A tyrosine on a β-strand, with leucine and isoleucine side chains nearby, marks the binding site on this target, a leucine-rich repeat-containing N-terminal plant-type domain-containing protein from Triticum urartu.

Target sequence: AAAASSSSSNTTDFETLLCLKLHLSNSPNSVLGSWVQNNSLPFCSWLGVTCNASRVVALDLENSGLNGRIPPCIANLTLLSRIHFPENLLSGHIPAQLGQLSRLSYLNLRSNSLTGSIPNTLSFTSLQVIDVGNNKLSGDIPESLGTLRNLSVYAFLAIA

Starting minibinder, 64 residues: MSDDALYMANKGQPIIVRVRKEESPYKSALRFLKVFAKNNGYKIVKIEPDPEDPDYAIVTLEKV

Here is the predicted structure of the unmutated complex.
């Protein structure tokens, strides 16, 4: 079967998107059901996926039927700068592995059913926007997030 | 129910932040804002009740 045509593509990015497809939704009829590789629809053309130079840099899946969990494998999209998943039914914790995304500058998980605490590892990113409001998060707001030097928008959920 | 503990929509001068006044999250939000202000060249100049919602305080930060 034909693979994506770009020789500069990181096969890890493709495998990571398949990991995301498996974990972000329990339904084959979600937006992610369209994530199938063929000769006319390479992964950089998948709905919600934005690439730069054949590498995934943004995921935009607002109101997309996501009812699973955010898997730690998302950290394997090493050039990811933008995660935009508001208005879904995502559950579980925000993975501490998001802190490995050193280029991550935008994180919006507003209006989901996420639980647990906000990981202090997010202070190792380049985040300018953090919106995790309207979730079921608990615990303290990590003060280390104040070390993010260009943080310009933030909304945190109060502790239940 | 989902309650935002802290929200900032204005990234100009001054920065205006609404902080929910629940015991533990309020204290951690203020610690976060103190670290943020120090590291980004701001100071907290006032904290006052939100006249629109008694469950919130408004924290004002000004560029140093």
């Amino acid at each position: 079967a034909a693979a994506a045509s770009s020789s500069s593509s990181n096969t890890t990015d493709f495998e990571t998107l398949l990991c995301l497809k498996l974990h972000l939704s329990n339904s084959p009829n979600s937006v992610l059901g369209s994530w199938v590789q063929n000769n006319s629809l390479p992964f950089c053309s998948w709905l919600g996926v934005t690439c730069n130079a054949s590498r995934v840099v943004a995921l935009d899946l607002e109101n997309s039927g996501l009812n699973g969990r955010i898997p730690p494998c998302i950290a394997n999209l090493t050039l990811l700068s933008r995660i935009h998943f508001p208005e879904n039914l995502l559950s579980g914790h925000i993975p501490a592995q998001l802190g490995q995304l050193s280029r991550l500058s935008y994180l919006n998980l507003r209006s989901n059913s996420l639980t647990g605490s906000i990981p202090n590892t997010l202070s190792f990113t380049s985040l300018q926007v953090i919106d995790v409001g309207n979730n079921k998060l608990s615990g303290d707001i990590p003060e280390s997030l104040g070390t993010l030097r260009n943080l310009s928008v933030y909304a945190f959920l109060a502790i239940a | 129910m989902s309650d935002d503990a802290l929200y900032m929509a204005n990234k100009g001068q001054p920065i205006i932040v609404r902080v929910r006044k629940e015991e533990s999250p309020y204290k951690s939000a203020l610690r976060f804002l103190k670290v943020f202000a120090k590291n980004n060249g701001y100071k907290i100049v006032k904290i006052e009740p939100d006249p629109e919602d008694p469950d919130y305080a408004i924290v004002t930060l000004e560029k140093v």

All structures and outcomes here are computed, with prediction rather than experiment deciding how each mutant fares.

That tyrosine is the target's Tyr154. The binder's first strand pairs with the backbone at Tyr154 and Phe156, while its helix lies across the target's hydrophobic patch around Ile141 and Leu151, beside the acidic Asp140 and Glu143. Every mutation is made in the binder, on the running best.

## Ala9 and Tyr56

The first mutant has glutamate in place of Ala9 and phenylalanine in place of Tyr56, two strand residues without stable target contacts. It comes out ahead in the prediction, and both mutations are carried forward. Glu9 grazes the target's Ser152 and Val153, Phe56 stays out of contact, and the binder's Leu6 now meets target Ile141. Neither mutation can be credited separately.

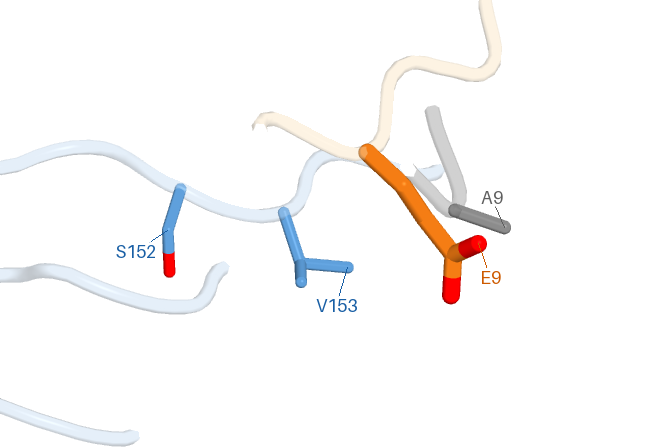
Glutamate (orange) in place of Ala9 (gray), with the target's Ser152 and Val153 (blue). Dashes in these pictures mark polar contacts in a single prediction; a bond that most other predictions lack is treated as absent in the text.

## Asp3 and Ser24

Lysine goes in place of Asp3, a loop residue with no lasting contact, and glutamate in place of Ser24, which hydrogen-bonds from the helix to target Asp140. The pair is expected to hurt. Lys3 finds no partner, while Glu24 brings its negative charge near Asp140. Repulsion is plausible, although the lysine may contribute.

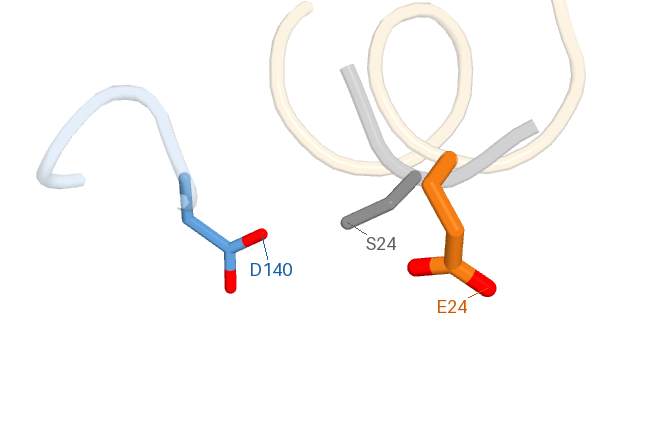
Glutamate in place of Ser24, beside the target's Asp140.

## Lys38

This mutant puts glutamate in place of Lys38, a helix residue that does not engage the target. It comes out behind in the prediction. Glu38 makes no stable contact either, so the contacts leave the loss unexplained.

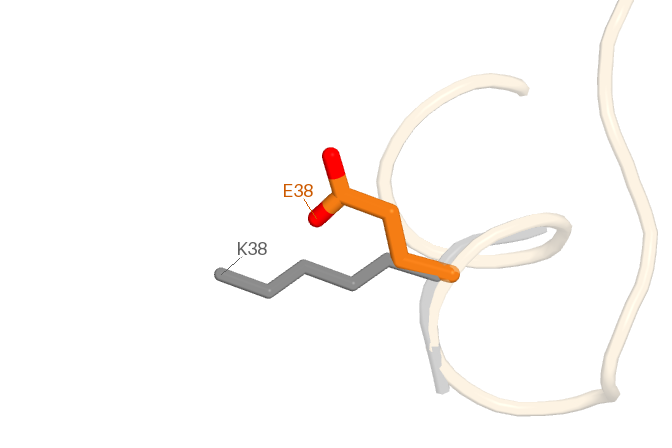
Glutamate in place of Lys38, with no target residue near enough to show.

## Leu6 and Val35

Methionine stands in place of Leu6, which rests on target Ile141 from the first strand, and histidine in place of Val35, which meets target Glu143 and Gly146 from the helix. Together they are expected to hurt. Both keep those partners, and Met6 adds contact with target Tyr154 and a backbone hydrogen bond to Phe156. The larger, more polar histidine may fit poorly against the glycine, but its effect is not isolated.

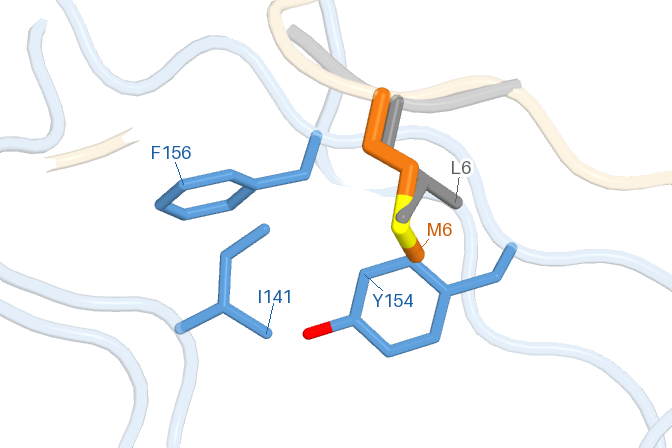
Methionine in place of Leu6, with the target's Ile141, Tyr154 and Phe156.

## Val19

Isoleucine in place of Val19 enlarges a second-strand residue that has no regular target partner. In the prediction, the mutant falls behind. Ile19 also stays off the interface, and the contacts offer no explanation.

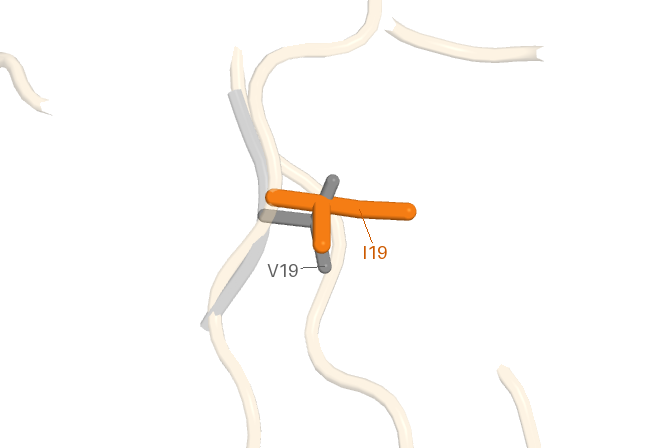
Isoleucine in place of Val19, with no target residue in drawing range.

## Leu6 and Tyr7

The first strand receives phenylalanine in place of Leu6, which lies against target Ile141, and proline in place of Tyr7, which skims target Tyr154 and Ala155. The mutant comes out far behind, and the prediction cannot place it reliably on the target. Proline lacks an amide hydrogen and restricts the backbone, so it may distort the pairing strand. Crowding by phenylalanine is also possible.

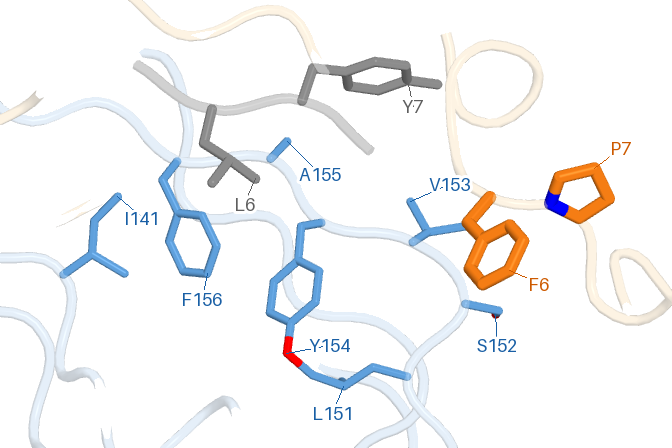
Phenylalanine in place of Leu6 and proline in place of Tyr7, laid onto the earlier design's pose near target Ile141 and Leu151 through Phe156.

## Pro25

Early in the helix, valine goes in place of Pro25, which leans on target Ala158. This mutation is expected to help and joins the running best. Val25 only brushes the target's Ile141 and Ala158, and the binder's Ser24 loses its hydrogen bond to target Asp140. These contacts do not explain the gain, though removing proline may let the helix settle more favorably.

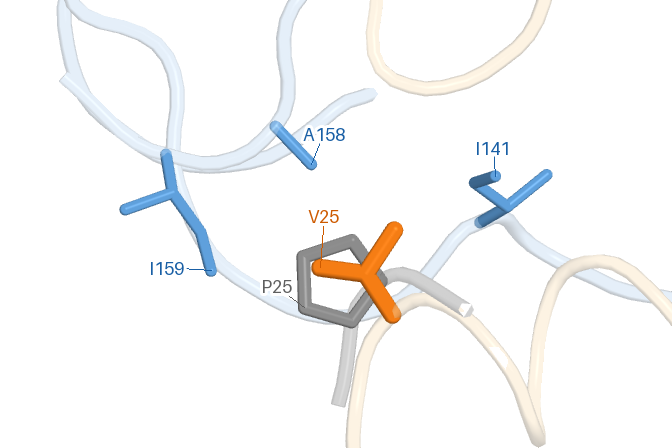
Valine in place of Pro25, with the target's Ile141, Ala158 and Ile159.

## Glu9

Lysine in place of Glu9 reverses the charge of a strand residue lightly touching target Ser152 and Val153. It is expected to hurt greatly. Lys9 keeps the same faint contacts, which suggests a longer-range electrostatic cause. A preference for negative charge here would also fit the earlier gain when Glu9 arrived with Phe56.

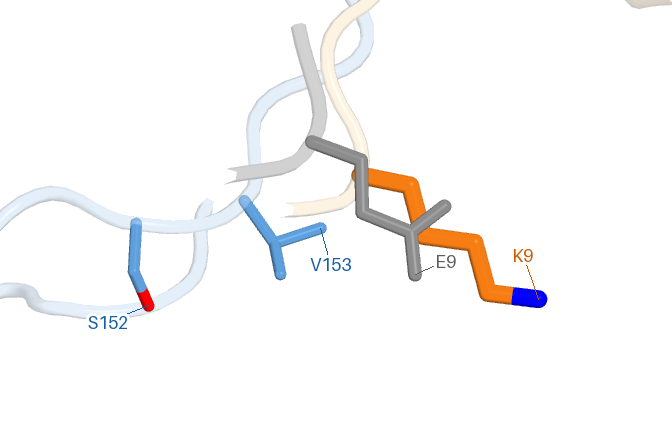
Lysine in place of Glu9, near the target's Ser152 and Val153.

## Asp3 and Gln13

Two loop positions change, with lysine in place of Asp3, now grazing target Leu157, and aspartate in place of Gln13, which has no stable contact. The mutant comes out behind in the prediction. Neither new residue engages the target, but the binder's Ala5 and Leu6 lose their backbone hydrogen bonds to target Phe156. Altered strand pairing may outweigh the contacts gained nearby, and either mutation could be responsible.

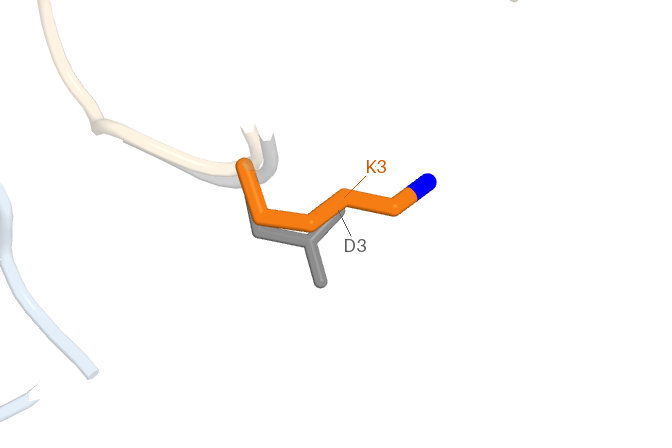
Lysine in place of Asp3, with no target residue close enough to draw.

## Phe32

Isoleucine goes in place of Phe32, whose ring reaches from the helix to the target's Ile141, Leu145, Gly146, Leu151 and Tyr154. The prediction puts this mutant far behind. Of those partners Ile32 keeps only Ile141, otherwise meeting Pro142 and Glu143, and the binder's Ser28 and Asn39 also lose packing. The shorter, branched side chain probably cannot span the hydrophobic patch and seat the helix.

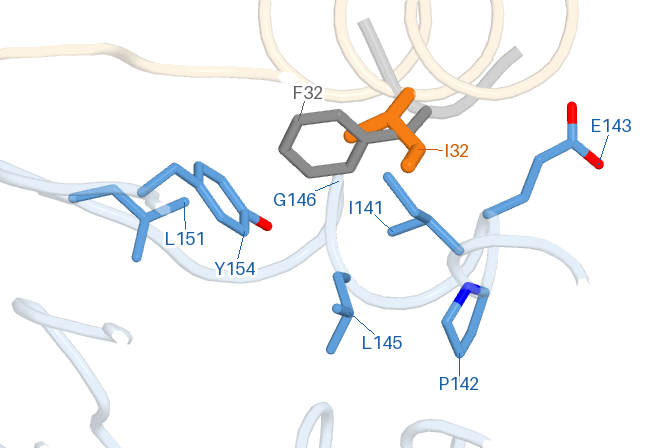
Isoleucine in place of Phe32, among target residues including Ile141, Leu145, Leu151 and Tyr154.

## Val35

Proline in place of Val35 alters the helix where it lies over target Gly146. The mutation is expected to hurt severely. Pro35 still meets the glycine, but binder Ser28 loses packing against target Ile141, as does binder Asn39 against target Thr147. A proline within the helix likely bends it, disturbing contacts on both sides.

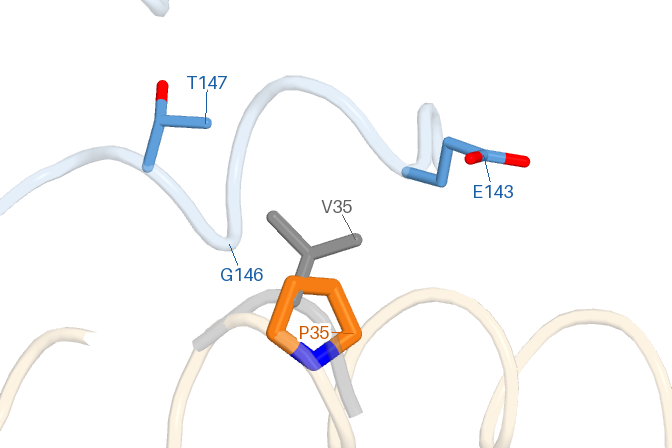
Proline in place of Val35, with the target's Glu143, Gly146 and Thr147.

## Asp4 and Asn39

This mutant has glutamate in place of Asp4, a loop residue salt-bridged to target Arg110, and arginine in place of Asn39, a helix residue that touches target Thr147 and makes a backbone hydrogen bond to Arg149. It comes out far behind in the prediction. Glu4 keeps the bridge and adds contact with target Gly133, Ala155 and Leu157, whereas Arg39 sits close to the positive Arg149. Repulsion between the arginines is a likely cause, though neither mutation is tried alone.

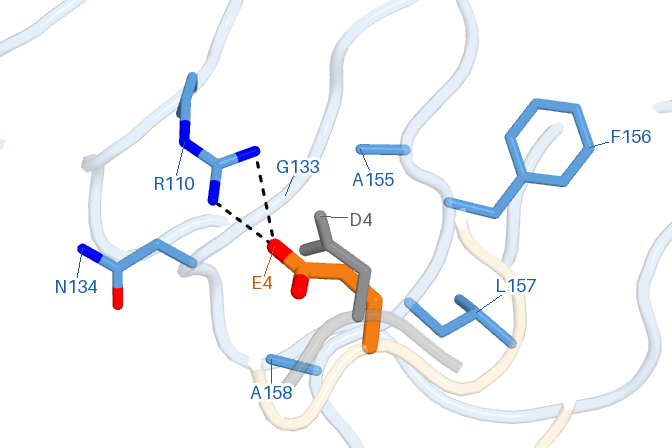
Glutamate in place of Asp4, with target residues including Arg110, Gly133, Ala155 and Leu157.

## Ser28

Methionine goes in place of Ser28, a helix residue that nestles against target Asp140 and Ile141 and hydrogen-bonds to the latter's backbone. The change is expected to hurt. Met28 retains only Asp140, and the backbone pairing of binder Leu6 shifts from target Phe156 to Ala155. This spot seems to suit a small hydroxyl better than a long nonpolar chain.

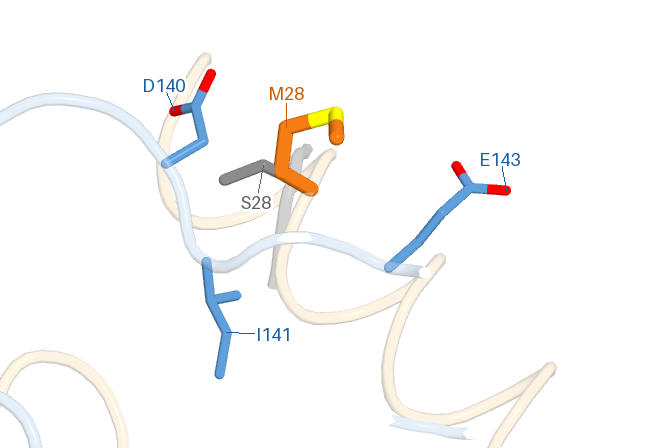
Methionine in place of Ser28, with the target's Asp140, Ile141 and Glu143.

## Asn10

Aspartate in place of Asn10 adds charge to a loop residue that rests against target Ser152 and pairs with its backbone. The mutant lands behind in the prediction. The backbone bond survives, but the packing disappears, and binder Met8 loses target Leu151. A carboxylate, being costlier to remove from water, may sit here less comfortably than an amide.

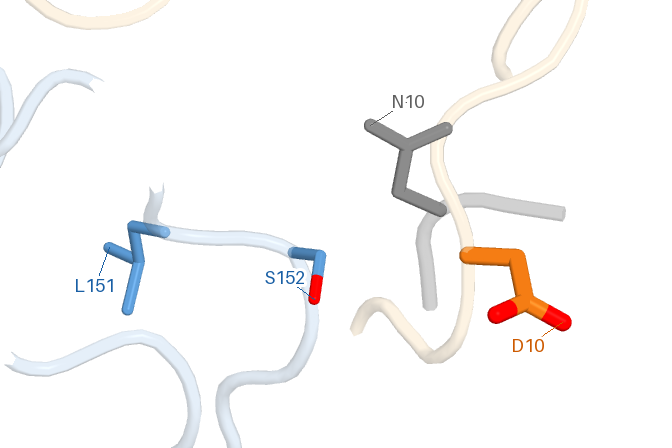
Aspartate in place of Asn10, beside the target's Leu151 and Ser152.

## Asp3

Here methionine stands in place of Asp3, the loop residue in glancing contact with target Leu157. It is expected to hurt. Met3 only skims the target's Leu157, Ala158 and Ile159. Losing the negative charge without burying much surface may be the cost, consistent with both mutants that carry Lys3.

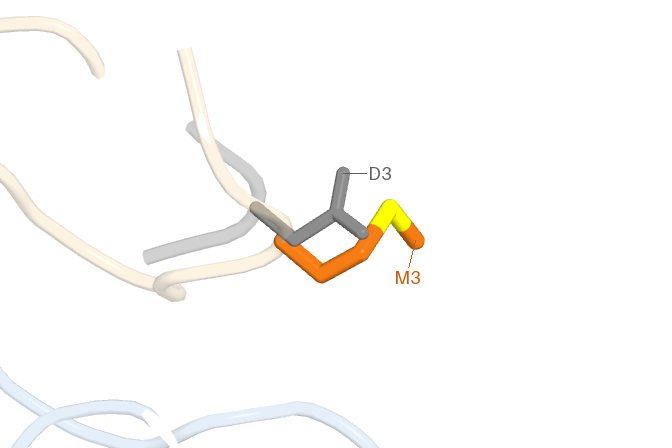
Methionine in place of Asp3, with no target residue near enough to appear.

## Arg31

Tyrosine goes in place of Arg31, which forms salt bridges from the helix to target Asp140 and Glu143. This mutant comes out behind in the prediction. Tyr31 merely grazes Glu143, and the loss probably reflects a neutral ring's inability to replace the charge pairing.

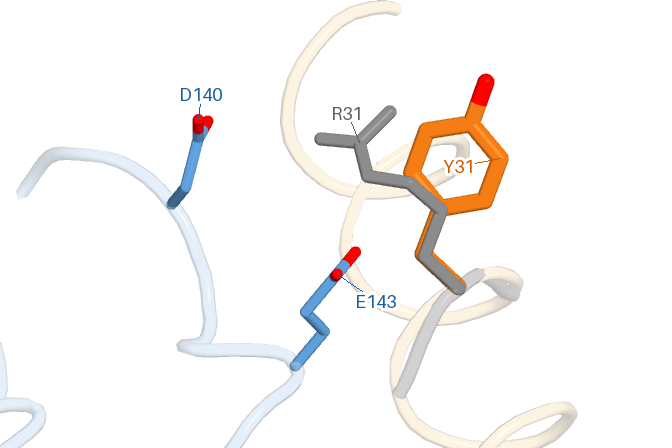
Tyrosine in place of Arg31, with the target's Asp140 and Glu143.

## Val19 and Thr60

Isoleucine in place of Val19 is now combined with glutamate in place of Thr60, on the fourth strand; neither original residue contacts the target steadily. The mutant comes out about level in the prediction, and the running best is retained. Both new residues remain off the interface. Glu60 may offset the cost of Ile19 alone, but the contacts do not show how.

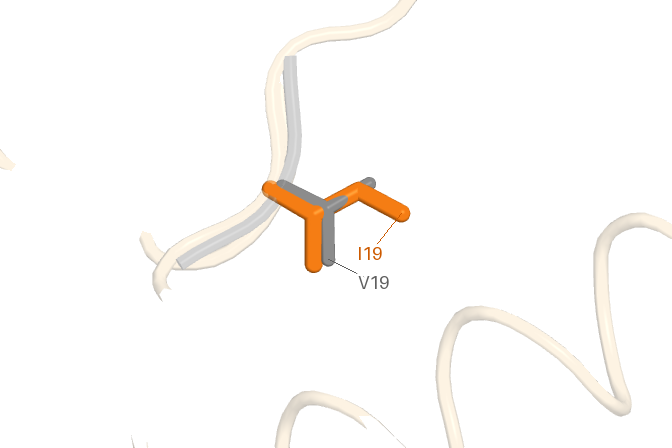
Isoleucine in place of Val19, too far from any target residue for one to be drawn.

## Leu6 and Arg31

Proline goes in place of Leu6, which touches target Ile141 and Tyr154 and pairs with the Phe156 backbone, and glycine in place of Arg31, the partner of target Asp140 and Glu143. The combination is expected to hurt greatly, and no dependable arrangement of the complex emerges. Proline could break the strand pairing, while glycine forfeits the salt bridges and may loosen the helix; their shares cannot be separated.

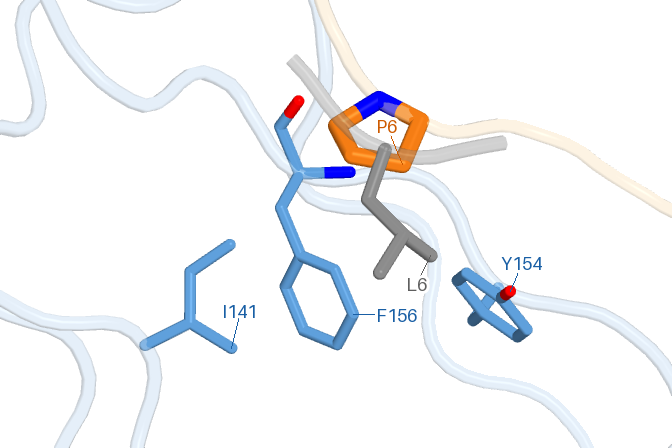
Proline in place of Leu6, with the target's Ile141, Tyr154 and Phe156.

## What the predictions favor

The best design overall has glutamate in place of Ala9, valine in place of Pro25 and phenylalanine in place of Tyr56. It comes out far ahead of the start, with a confidently predicted interface.

Final sequence: MSDDALYMENKGQPIIVRVRKEESVYKSALRFLKVFAKNNGYKIVKIEPDPEDPDFAIVTLEKV

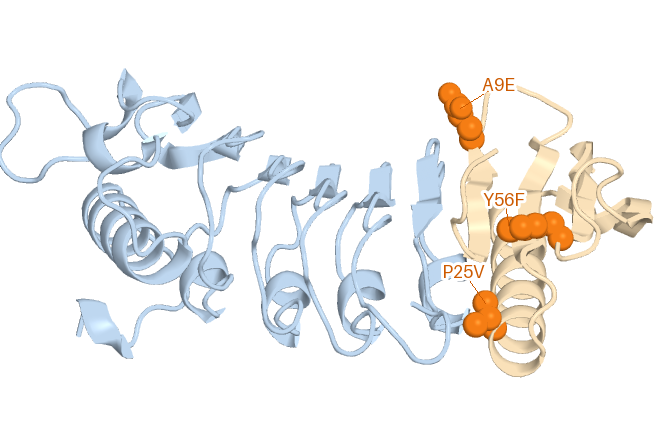
The final complex, with the target pale blue, the binder pale orange and the side chains that differ from the start as orange spheres.

The predictions favor a binder that pairs a regular strand with the target's backbone from Ser152 to Phe156. Binder Ala5, Leu6, Met8 and the adjoining Asn10 supply the hydrogen bonds, with hydrophobic side chains at 6 and 8 covering target Tyr154 and a neutral amide preferred at 10. Acidic residues are favored at binder positions 3 and 9 despite their slight contacts, and Asp4 pairs with target Arg110.

On the binder's helix, the favored pattern is a small hydrogen-bonding residue at 28, arginine at 31 for the target's acidic pair, an aromatic ring at 32 for its hydrophobic patch, and probably a compact nonpolar residue at 35 and a neutral polar one at 39. Valine is preferred to proline at 25.

The predictions argue most clearly against shrinking binder Phe32, placing lysine at 9 or putting proline within the helix. Combined mutations also caution against proline in the pairing strand and against like charges beside the target's Asp140 or Arg149.